Researcher: The target is a Type I restriction enzyme S subunit from Bacteroidales, the subunit that recognises the DNA sequence, and this stretch may be only one of its domains.
Target sequence: MNFIENNLGRIFSEAFHSGDPIKSEDINQNGLFPVFGGNGLRGYTDRYNQDGEYVIIGRQGAYCGNARYYKGKAFLTEHAIVAKPSSDYDVVYLSCLLSAINLSKFQGQSAQPGLSVKTLSNIEVRHHDCSTQKKIGSLLYNIDCKIALNRAINQNLAA
The binder is an 85-residue minibinder.
Starting design: MSEKFKKMVEFFGEDDEEELEELLEFLEELLKEYRRLKKEGKGSEEEIEEIKRDIKIAIIIILFNSGDDEDMYEYLKKLVEESFQ

Folding the sequences together gives this model.
């Protein structure tokens, strides 16, 4: 296999930390930015603590170990982890790689429940080189885009 | 998710020629199920997103088990294009 050996701490050099606390009264239906916690989307708020392209990893809760791709402004709570690599990496590829690894199996490495960034940082992974990541990431991203595009095309053809 | 697919995810990173054939068969099953849900128009948003997630995971595992095989990448690209036309 032609892979690069690495660890998550080196990969996520731009940001690798949990989010911030937020009061329930600051979360509402009409906020500008999504709020992501340990159980995924909680609602919306008018401030953000993250922007750009990144992976969101559930730290605790029902989505502990879940990795998802996000692009844009969001507020991550203390029950979610932002994982942001340098621009050389493909974030869509990395989100799927982490989903395939099943990060939830690394919880409970400390006396506290859930995943810690310290534990995650030491996880060794194999990955493709960055140019190959961009090819694979493009294929994976198109699965989401093709579904949306195909519905629009089918509506137009049926008209 | 099938018990077979859960084992493949659990065993991720250990490759075997037999497992690659099984992974490809499972991907075909996922694509068939996706096409069924789309044709019938009855899949919930949750069901559709779950299948899409599983398809993406299956694809990355296949590409790990095939190395940097350009023929496998082009095959998967064609398969996706045909399934999502």
């Amino acid at each position: 296999m032609n892979f690069i050996e690495n660890n998550l701490g080196r990969i996520f050099s731009e940001a690798f930390h949990s989010g911030d606390p937020i009061k329930s009264e600051d979360i509402n239906q009409n906020g500008l930015f999504p709020v992501f916690g340990g159980n995924g989307l909680r609602g919306y708020t008018d401030r953000y603590n993250q922007d750009g392209e990144y992976v969101i990893i559930g730290r605790q809760g029902a989505y502990c170990g879940n990795a998802r791709y996000y692009k844009g402004k969001a507020f991550l709570t203390e029950h979610a982890i932002v994982a942001k690599p340098s621009s050389d990496y493909d974030v869509v590829y990395l989100s799927c790689l982490l989903s395939a690894i099943n990060l939830s199996k690394f919880q409970g490495q400390s006396a506290q429940p859930g995943l810690s960034v310290k534990t995650l940082s030491n996880i060794e992974v194999r990955h493709h080189d960055c140019s190959t990541q961009k090819k694979i990431g493009s294929l994976l991203y198109n699965i989401d885009c093709k579904i949306a595009l195909n519905r629009a095309i089918n509506q137009n053809l049926a008209a | 998710m099938s018990e077979k697919f859960k084992k493949m995810v659990e065993f991720f990173g250990e490759d075997d020629e037999e497992e690659l054939e099984e992974l490809l068969e499972f991907l075909e099953e996922l694509l068939k199920e996706y096409r069924r849900l789309k044709k019938e128009g009855k899949g919930s948003e949750e069901e559709i997103e779950e299948i899409k997630r599983d398809i993406k995971i299956a694809i990355i595992i296949i590409l790990f088990n095939s190395g940097d095989d350009e023929d496998m990448y082009e095959y998967l690209k064609k398969l996706v294009e045909e399934s999502f036309q």
How does it sit?

Modeller: Mostly through its third helix, which lies against two target helices. The binder's I57, I60 and I61 fill a greasy patch around the target's Y93, C96, L97, S99 and A100, and F12, from a loop, joins them at L97, A100 and I101. Further along, the binder's K52 and K56 form salt bridges with the target's D144, while the binder's E49 sits near that same acid with a like charge. F64, at the far end of helix 3, reaches the target's F3, L97, R126, H127 and H128. The fourth helix adds Y73, K77, V80 and F84 along the target's K135 to I147 stretch. Structures and outcomes here are all computed estimates, and only experiments could confirm any binding.

Researcher: Start with F64Y, near the end of helix 3. What does an added hydroxyl do there?

Modeller: F64Y scores level with the starting design, so it isn't carried forward. F64 lies against the target's F3, L97, R126, H127 and H128. Y64 keeps the first three, gives up both histidines, and its side chain hydrogen-bonds to the backbone of R126. Meanwhile the binder's G13 loses its own backbone hydrogen bond to R126. The gain and the losses may roughly cancel.

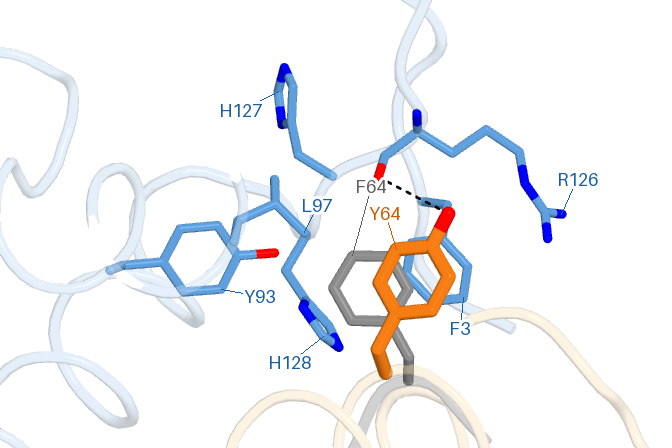
Close-up of F64Y beside the target's F3, Y93, L97, R126, H127 and H128, with the old side chain in gray, the new one in orange and the target in blue. Throughout, dashed lines are the polar contacts of just the one model drawn; the discussion ignores those that don't recur across predictions.

Researcher: Next, F84H, near the end of helix 4. How does histidine do in place of phenylalanine?

Modeller: This one also comes out level, and the starting design remains the current lead. F84 rests against the target's I143, K146 and I147; H84 keeps only K146. Histidine is smaller and more polar, so losing the two isoleucines makes sense. Why that costs nothing in the prediction is not clear from the contacts.

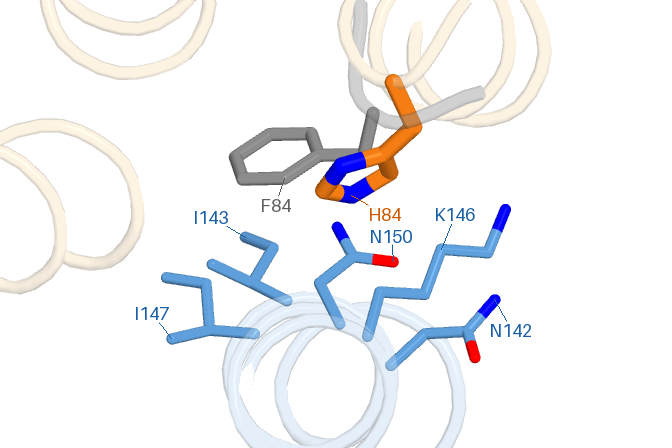
Close-up of F84H with the target's N142, I143, K146, I147 and N150.

Researcher: Now two neighbours on helix 3 together, L63I+F64D. What happens?

Modeller: The pair scores below the current lead and is dropped. I63 still meets the target's I136, just as L63 does. D64 holds on to F3 alone, losing L97, R126, H127 and H128, and the binder's F12 also loses touch with I101. A short, charged side chain probably can't replace the broad contact of an aromatic ring, though the two mutations were not separated.

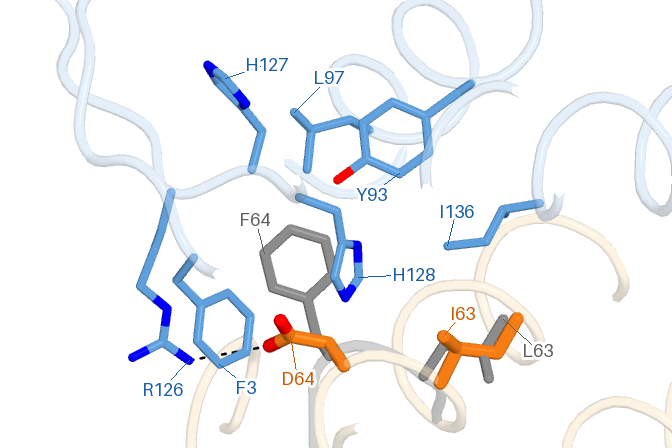
Close-up of L63I+F64D with the target's F3, Y93, L97, R126, H127, H128 and I136.

Researcher: Then E33K, a charge reversal on helix 2. Does it reach the target at all?

Modeller: E33K scores above the starting design and becomes the current lead, yet neither E33 nor K33 has a steady contact with the target. The changes are nearby: the binder's Y34 gains a hydrogen bond to the target's N150, K38 now touches N150 too, and K52 loses its contact with I143. Whether those shifts account for the better score is uncertain, so the cause stays open.

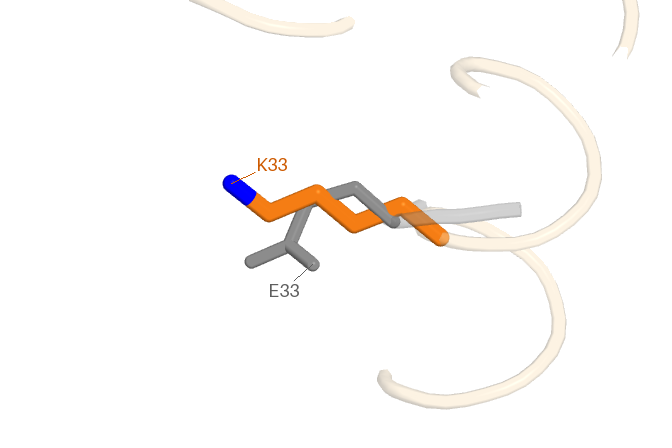
Close-up of E33K, where no target residue is close enough to be drawn.

Researcher: With E33K in place, take F12Y+I57Q, one mutation in the loop and one in the middle of helix 3.

Modeller: This design scores below the current lead, so E33K stands alone. Y12 keeps F12's contacts with the target's L97, A100 and I101 and adds a side-chain hydrogen bond to the backbone of R126. Q57 swaps I57's contact with S99 and A100 for a hydrogen bond to the backbone of S99. The binder's Y34 and K38 also lose N150. One plausible reason is that a polar glutamine suits this greasy patch poorly, but the pair alone can't show which mutation is responsible.

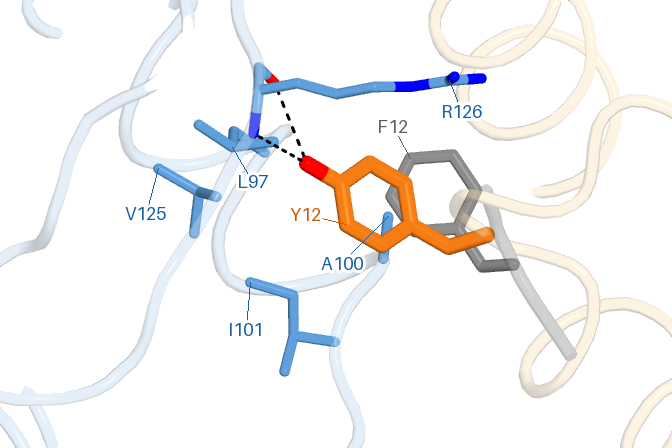
Close-up of F12Y with the target's L97, A100, I101, V125 and R126.

Researcher: And G43Q+I57Q, which puts the same glutamine on helix 3 with a different partner in a loop?

Modeller: Again the result is below the current lead, and neither mutation is kept. Position 43 has no steady contact with the target as glycine or as glutamine. Q57 stays against the target's A100 and hydrogen-bonds to S99, through both its side chain and its backbone, where I57 simply nestles against both residues. Two pairs sharing I57Q have now scored lower, which points towards the glutamine: its new hydrogen bonds may not repay the lost greasy contact. G43Q hasn't been ruled out.

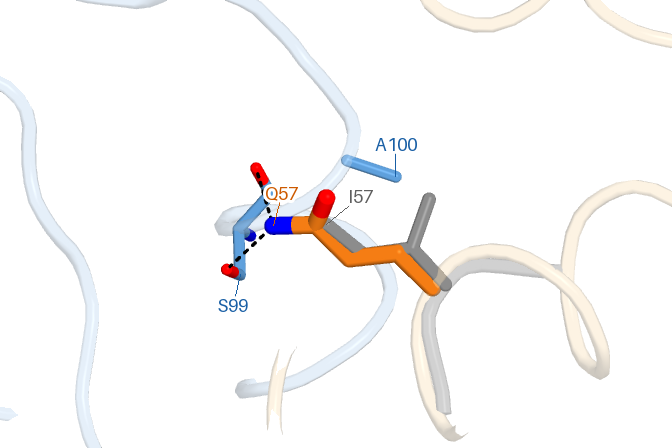
Close-up of I57Q with the target's S99 and A100.

Researcher: Let's enlarge two side chains: V9L on helix 1 and L76F on helix 4.

Modeller: V9L+L76F scores far below the current lead, the design without them. On contacts alone that is surprising. V9 only grazes the target's A100, and L9 meets it properly; L76 only grazes L139, and F76 rests firmly on it. The binder's K38 does lose N150, but that seems a small change for so large a drop. The added bulk may not fit, though which of the two is at fault can't be told from this pair.

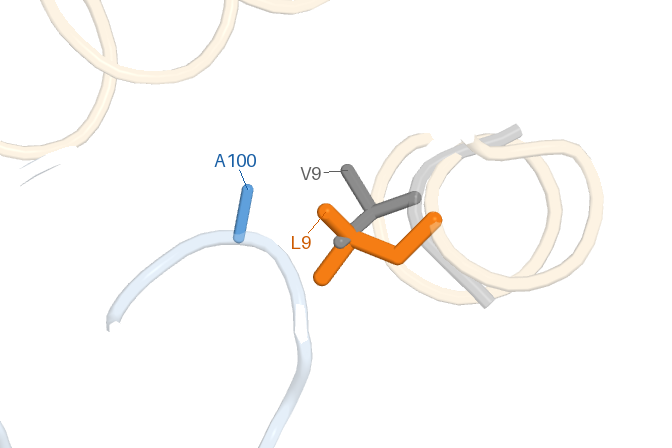
Close-up of V9L with the target's A100.

Researcher: What about Y34I, back on helix 2, where the tyrosine meets N150?

Modeller: Y34I scores level with the current lead, which keeps its tyrosine. Y34 touches the target's I147 and hydrogen-bonds to N150; I34 has no such bond and only skims I147. Elsewhere the binder's I55 gains I143, while F12 loses A100 and F64 loses H127. Isoleucine can't make the tyrosine's side-chain hydrogen bond, so the level score suggests that bond adds little to predicted binding.

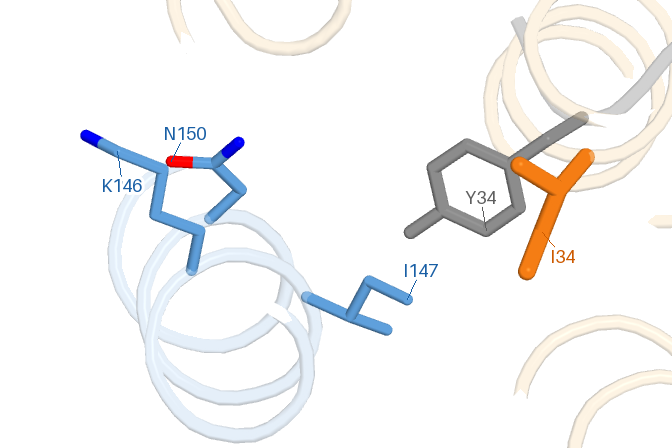
Close-up of Y34I with the target's K146, I147 and N150.

Researcher: Now L76A, which shrinks the helix 4 leucine instead of enlarging it.

Modeller: L76A scores below the current lead and is left out. L76 has only a marginal contact with the target's L139, and A76 has none. So little lost contact hardly explains the drop. Leucine's bulk may matter more inside the binder than against the target, but that is only an inference.

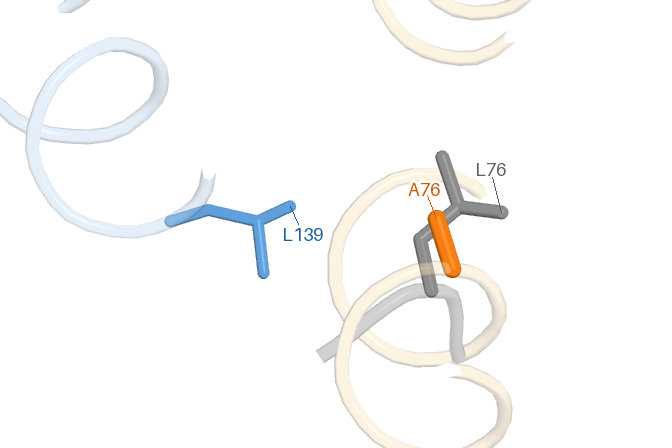
Close-up of L76A with the target's L139.

Researcher: Try K38V+Y73F, one mutation on helix 2 and one on helix 4.

Modeller: Together they score level, and the current lead is unchanged. K38 lies against the target's N150, whereas V38 just brushes N154. Y73 touches K135 and L139 and hydrogen-bonds to the backbone of K135; F73 drops that bond, keeps both residues and adds I136. Phenylalanine's ring probably preserves most of what tyrosine offers here.

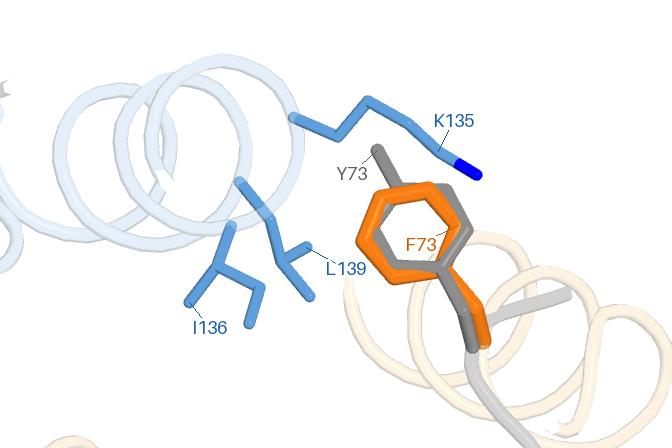
Close-up of Y73F with the target's K135, I136 and L139.

Researcher: Then K56E+I57V on helix 3. K56 has a salt bridge, so what does reversing its charge do?

Modeller: Perhaps unexpectedly, the design scores level with the current lead; neither mutation is adopted. K56 pairs with the target's D144 and touches C96, L140 and I143. E56 keeps C96 and L140 but places a negative charge near D144, normally an unfavourable arrangement. V57 still covers S99 and A100, as I57 does. The binder's K52 keeps its own salt bridge with D144, which may soften the loss, but the contacts don't settle it.

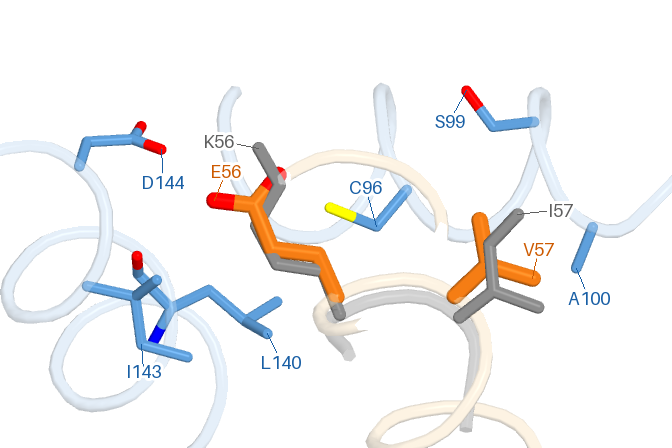
Close-up of K56E+I57V with the target's C96, S99, A100, L140, I143 and D144.

Researcher: K38V by itself, then. What does that helix 2 position contribute?

Modeller: On its own K38V is level too, so the lead keeps its lysine. As before, K38's contact with the target's N150 gives way to a faint one between V38 and N154. Valine is shorter and uncharged, yet the prediction registers no real cost. That suggests this contact matters little.

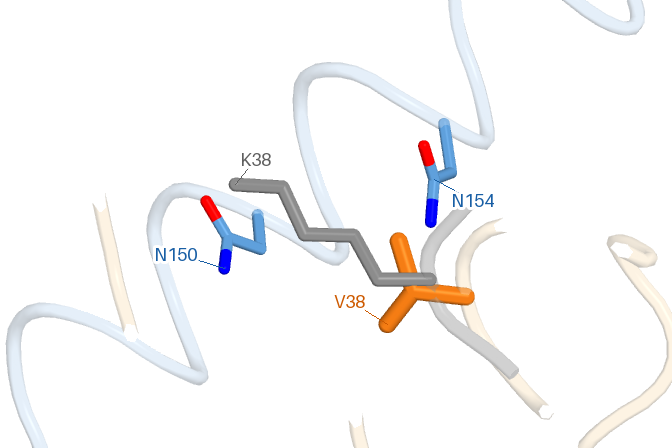
Close-up of K38V with the target's N150 and N154.

Researcher: Next comes F64Y+F84L, at the ends of helices 3 and 4. F64Y was level on the starting design; what does the pair do on the E33K design?

Modeller: F64Y+F84L scores above the current lead and replaces it, so the lead now carries E33K, F64Y and F84L. Y64 keeps the target's F3, L97 and R126, gives up H127 and H128, and its side chain hydrogen-bonds to the backbone of R126. L84 keeps all of F84's contacts, I143, K146 and I147, and its backbone gains a hydrogen bond to N150. Leucine is greasy enough to hold that spot without a ring. F84L hasn't been tried alone, so the credit belongs to the pair.

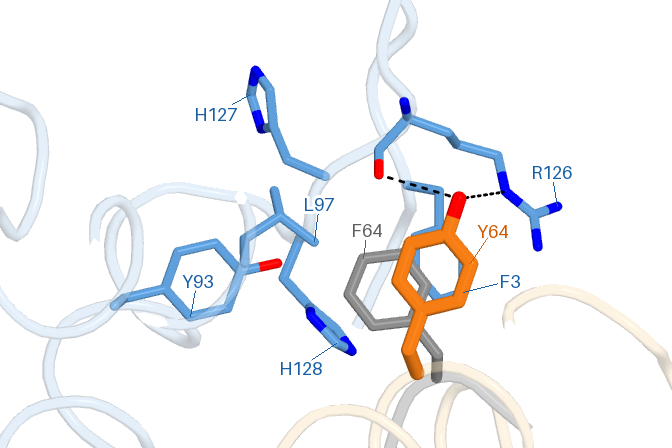
Close-up of F64Y with the target's F3, Y93, L97, R126, H127 and H128.

Researcher: On that new lead, consider E46K+I57V, both on helix 3.

Modeller: The two score level with the current lead and are not taken up. Position 46 has no steady contact with the target, whether glutamate or lysine. V57 stays on the target's A100 but loses S99, which I57 also reaches. Valine is slightly smaller than isoleucine but just as greasy, which fits a score that hardly moves.

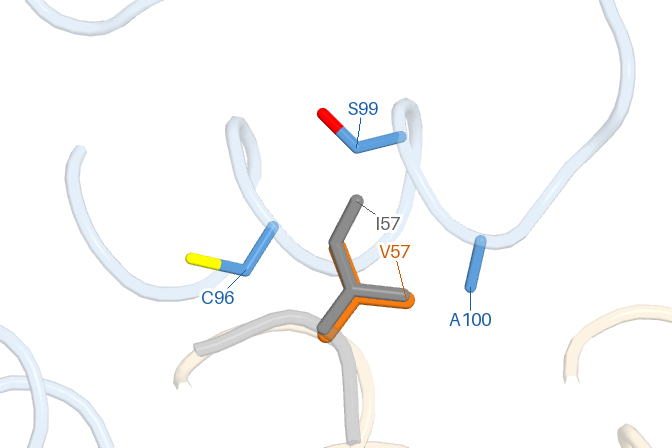
Close-up of I57V with the target's C96, S99 and A100.

Researcher: And I57V without a partner?

Modeller: Level once more, with isoleucine staying in the lead. The contact change is the same: I57 covers the target's S99 and A100, V57 only A100. Losing S99 seems to cost little as long as the side chain remains greasy.

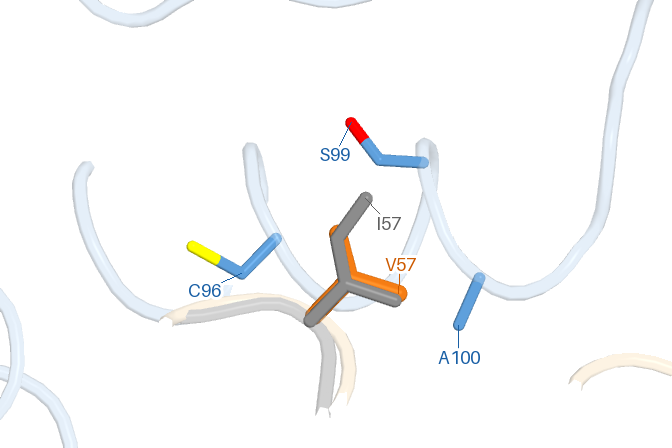
Close-up of I57V alone, with the target's C96, S99 and A100.

Researcher: What about V9I+Y73F, on helices 1 and 4?

Modeller: That design is also level, and the lead doesn't change. V9 grazes the target's A100, and I9 grazes both A100 and N102. F73 trades Y73's hydrogen bond to the backbone of K135 for a contact with I136, keeping K135 and L139. Isoleucine adds only a little bulk at position 9, which may be why it is tolerated.

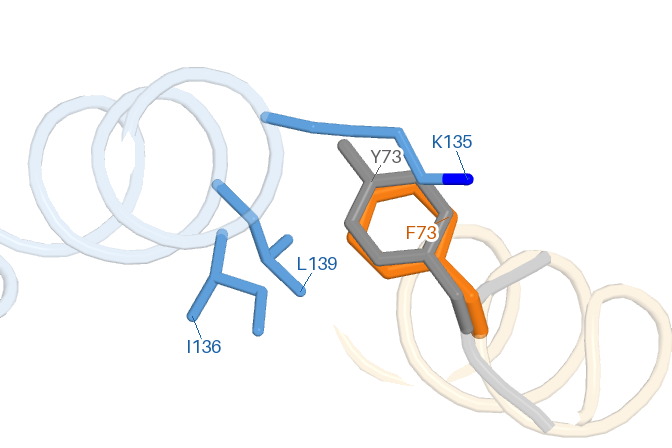
Close-up of Y73F, made together with V9I, with the target's K135, I136 and L139.

Researcher: Y73F alone?

Modeller: Y73F scores level with the current lead, so the tyrosine stays. The swap is the familiar one: the hydrogen bond to the target's K135 backbone goes, I136 is gained, and K135 and L139 remain. The aromatic ring seems to matter more here than the hydroxyl.

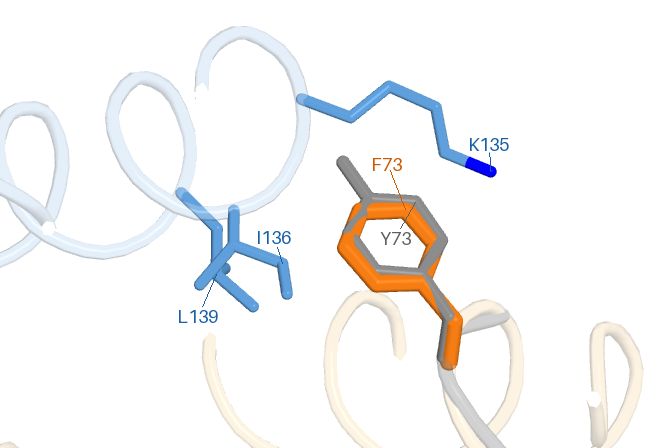
Close-up of Y73F alone, with the target's K135, I136 and L139.

Researcher: Which design leads overall?

Modeller: The one with E33K+F64Y+F84L, which scores above the starting design.
Final design: MSEKFKKMVEFFGEDDEEELEELLEFLEELLKKYRRLKKEGKGSEEEIEEIKRDIKIAIIIILYNSGDDEDMYEYLKKLVEESLQ

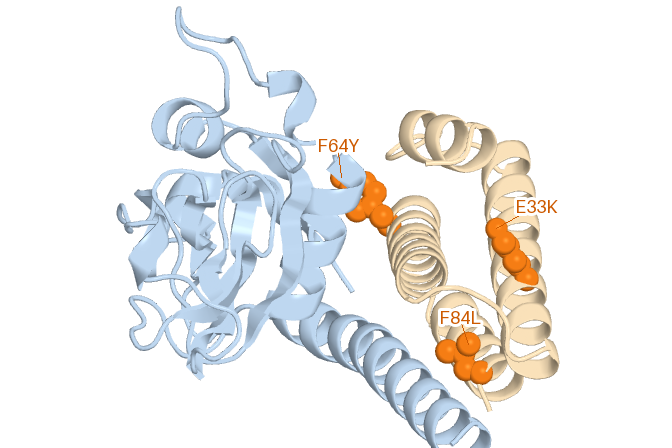
The whole final complex, with the target in pale blue, the binder in pale orange and the side chains that differ from the start as orange spheres.

Researcher: So what does this target want from a binder?

Modeller: The predictions favor a greasy helix 3 against the target's Y93 to A100 stretch. The binder's I57, I60 and I61 sit there, with F12 alongside. At 57, isoleucine and valine do equally well, while glutamine scores below in both pairs that include it. Position 64 favors an aromatic: phenylalanine and tyrosine are level when compared directly, and aspartate falls below, though only alongside L63I.

On helix 4, the predictions favor leucine at 76. Alanine scores below, and phenylalanine belongs to the pair that falls far below. At 84, leucine is part of a winning pair, but histidine was level on the starting design, so the preference is modest. Position 73 takes tyrosine or phenylalanine.

The target's D144 invites positive charge, and the binder's K52 and K56 supply it. Still, K56E was tolerated alongside I57V, so no single salt bridge looks decisive. Contacts with N150 from positions 34 and 38 also look dispensable. E33K is a reminder that a mutation with no direct contact can still shift the prediction. What to avoid, then, is polar side chains in the greasy centre, a small acid at 64, and changes to the size of L76.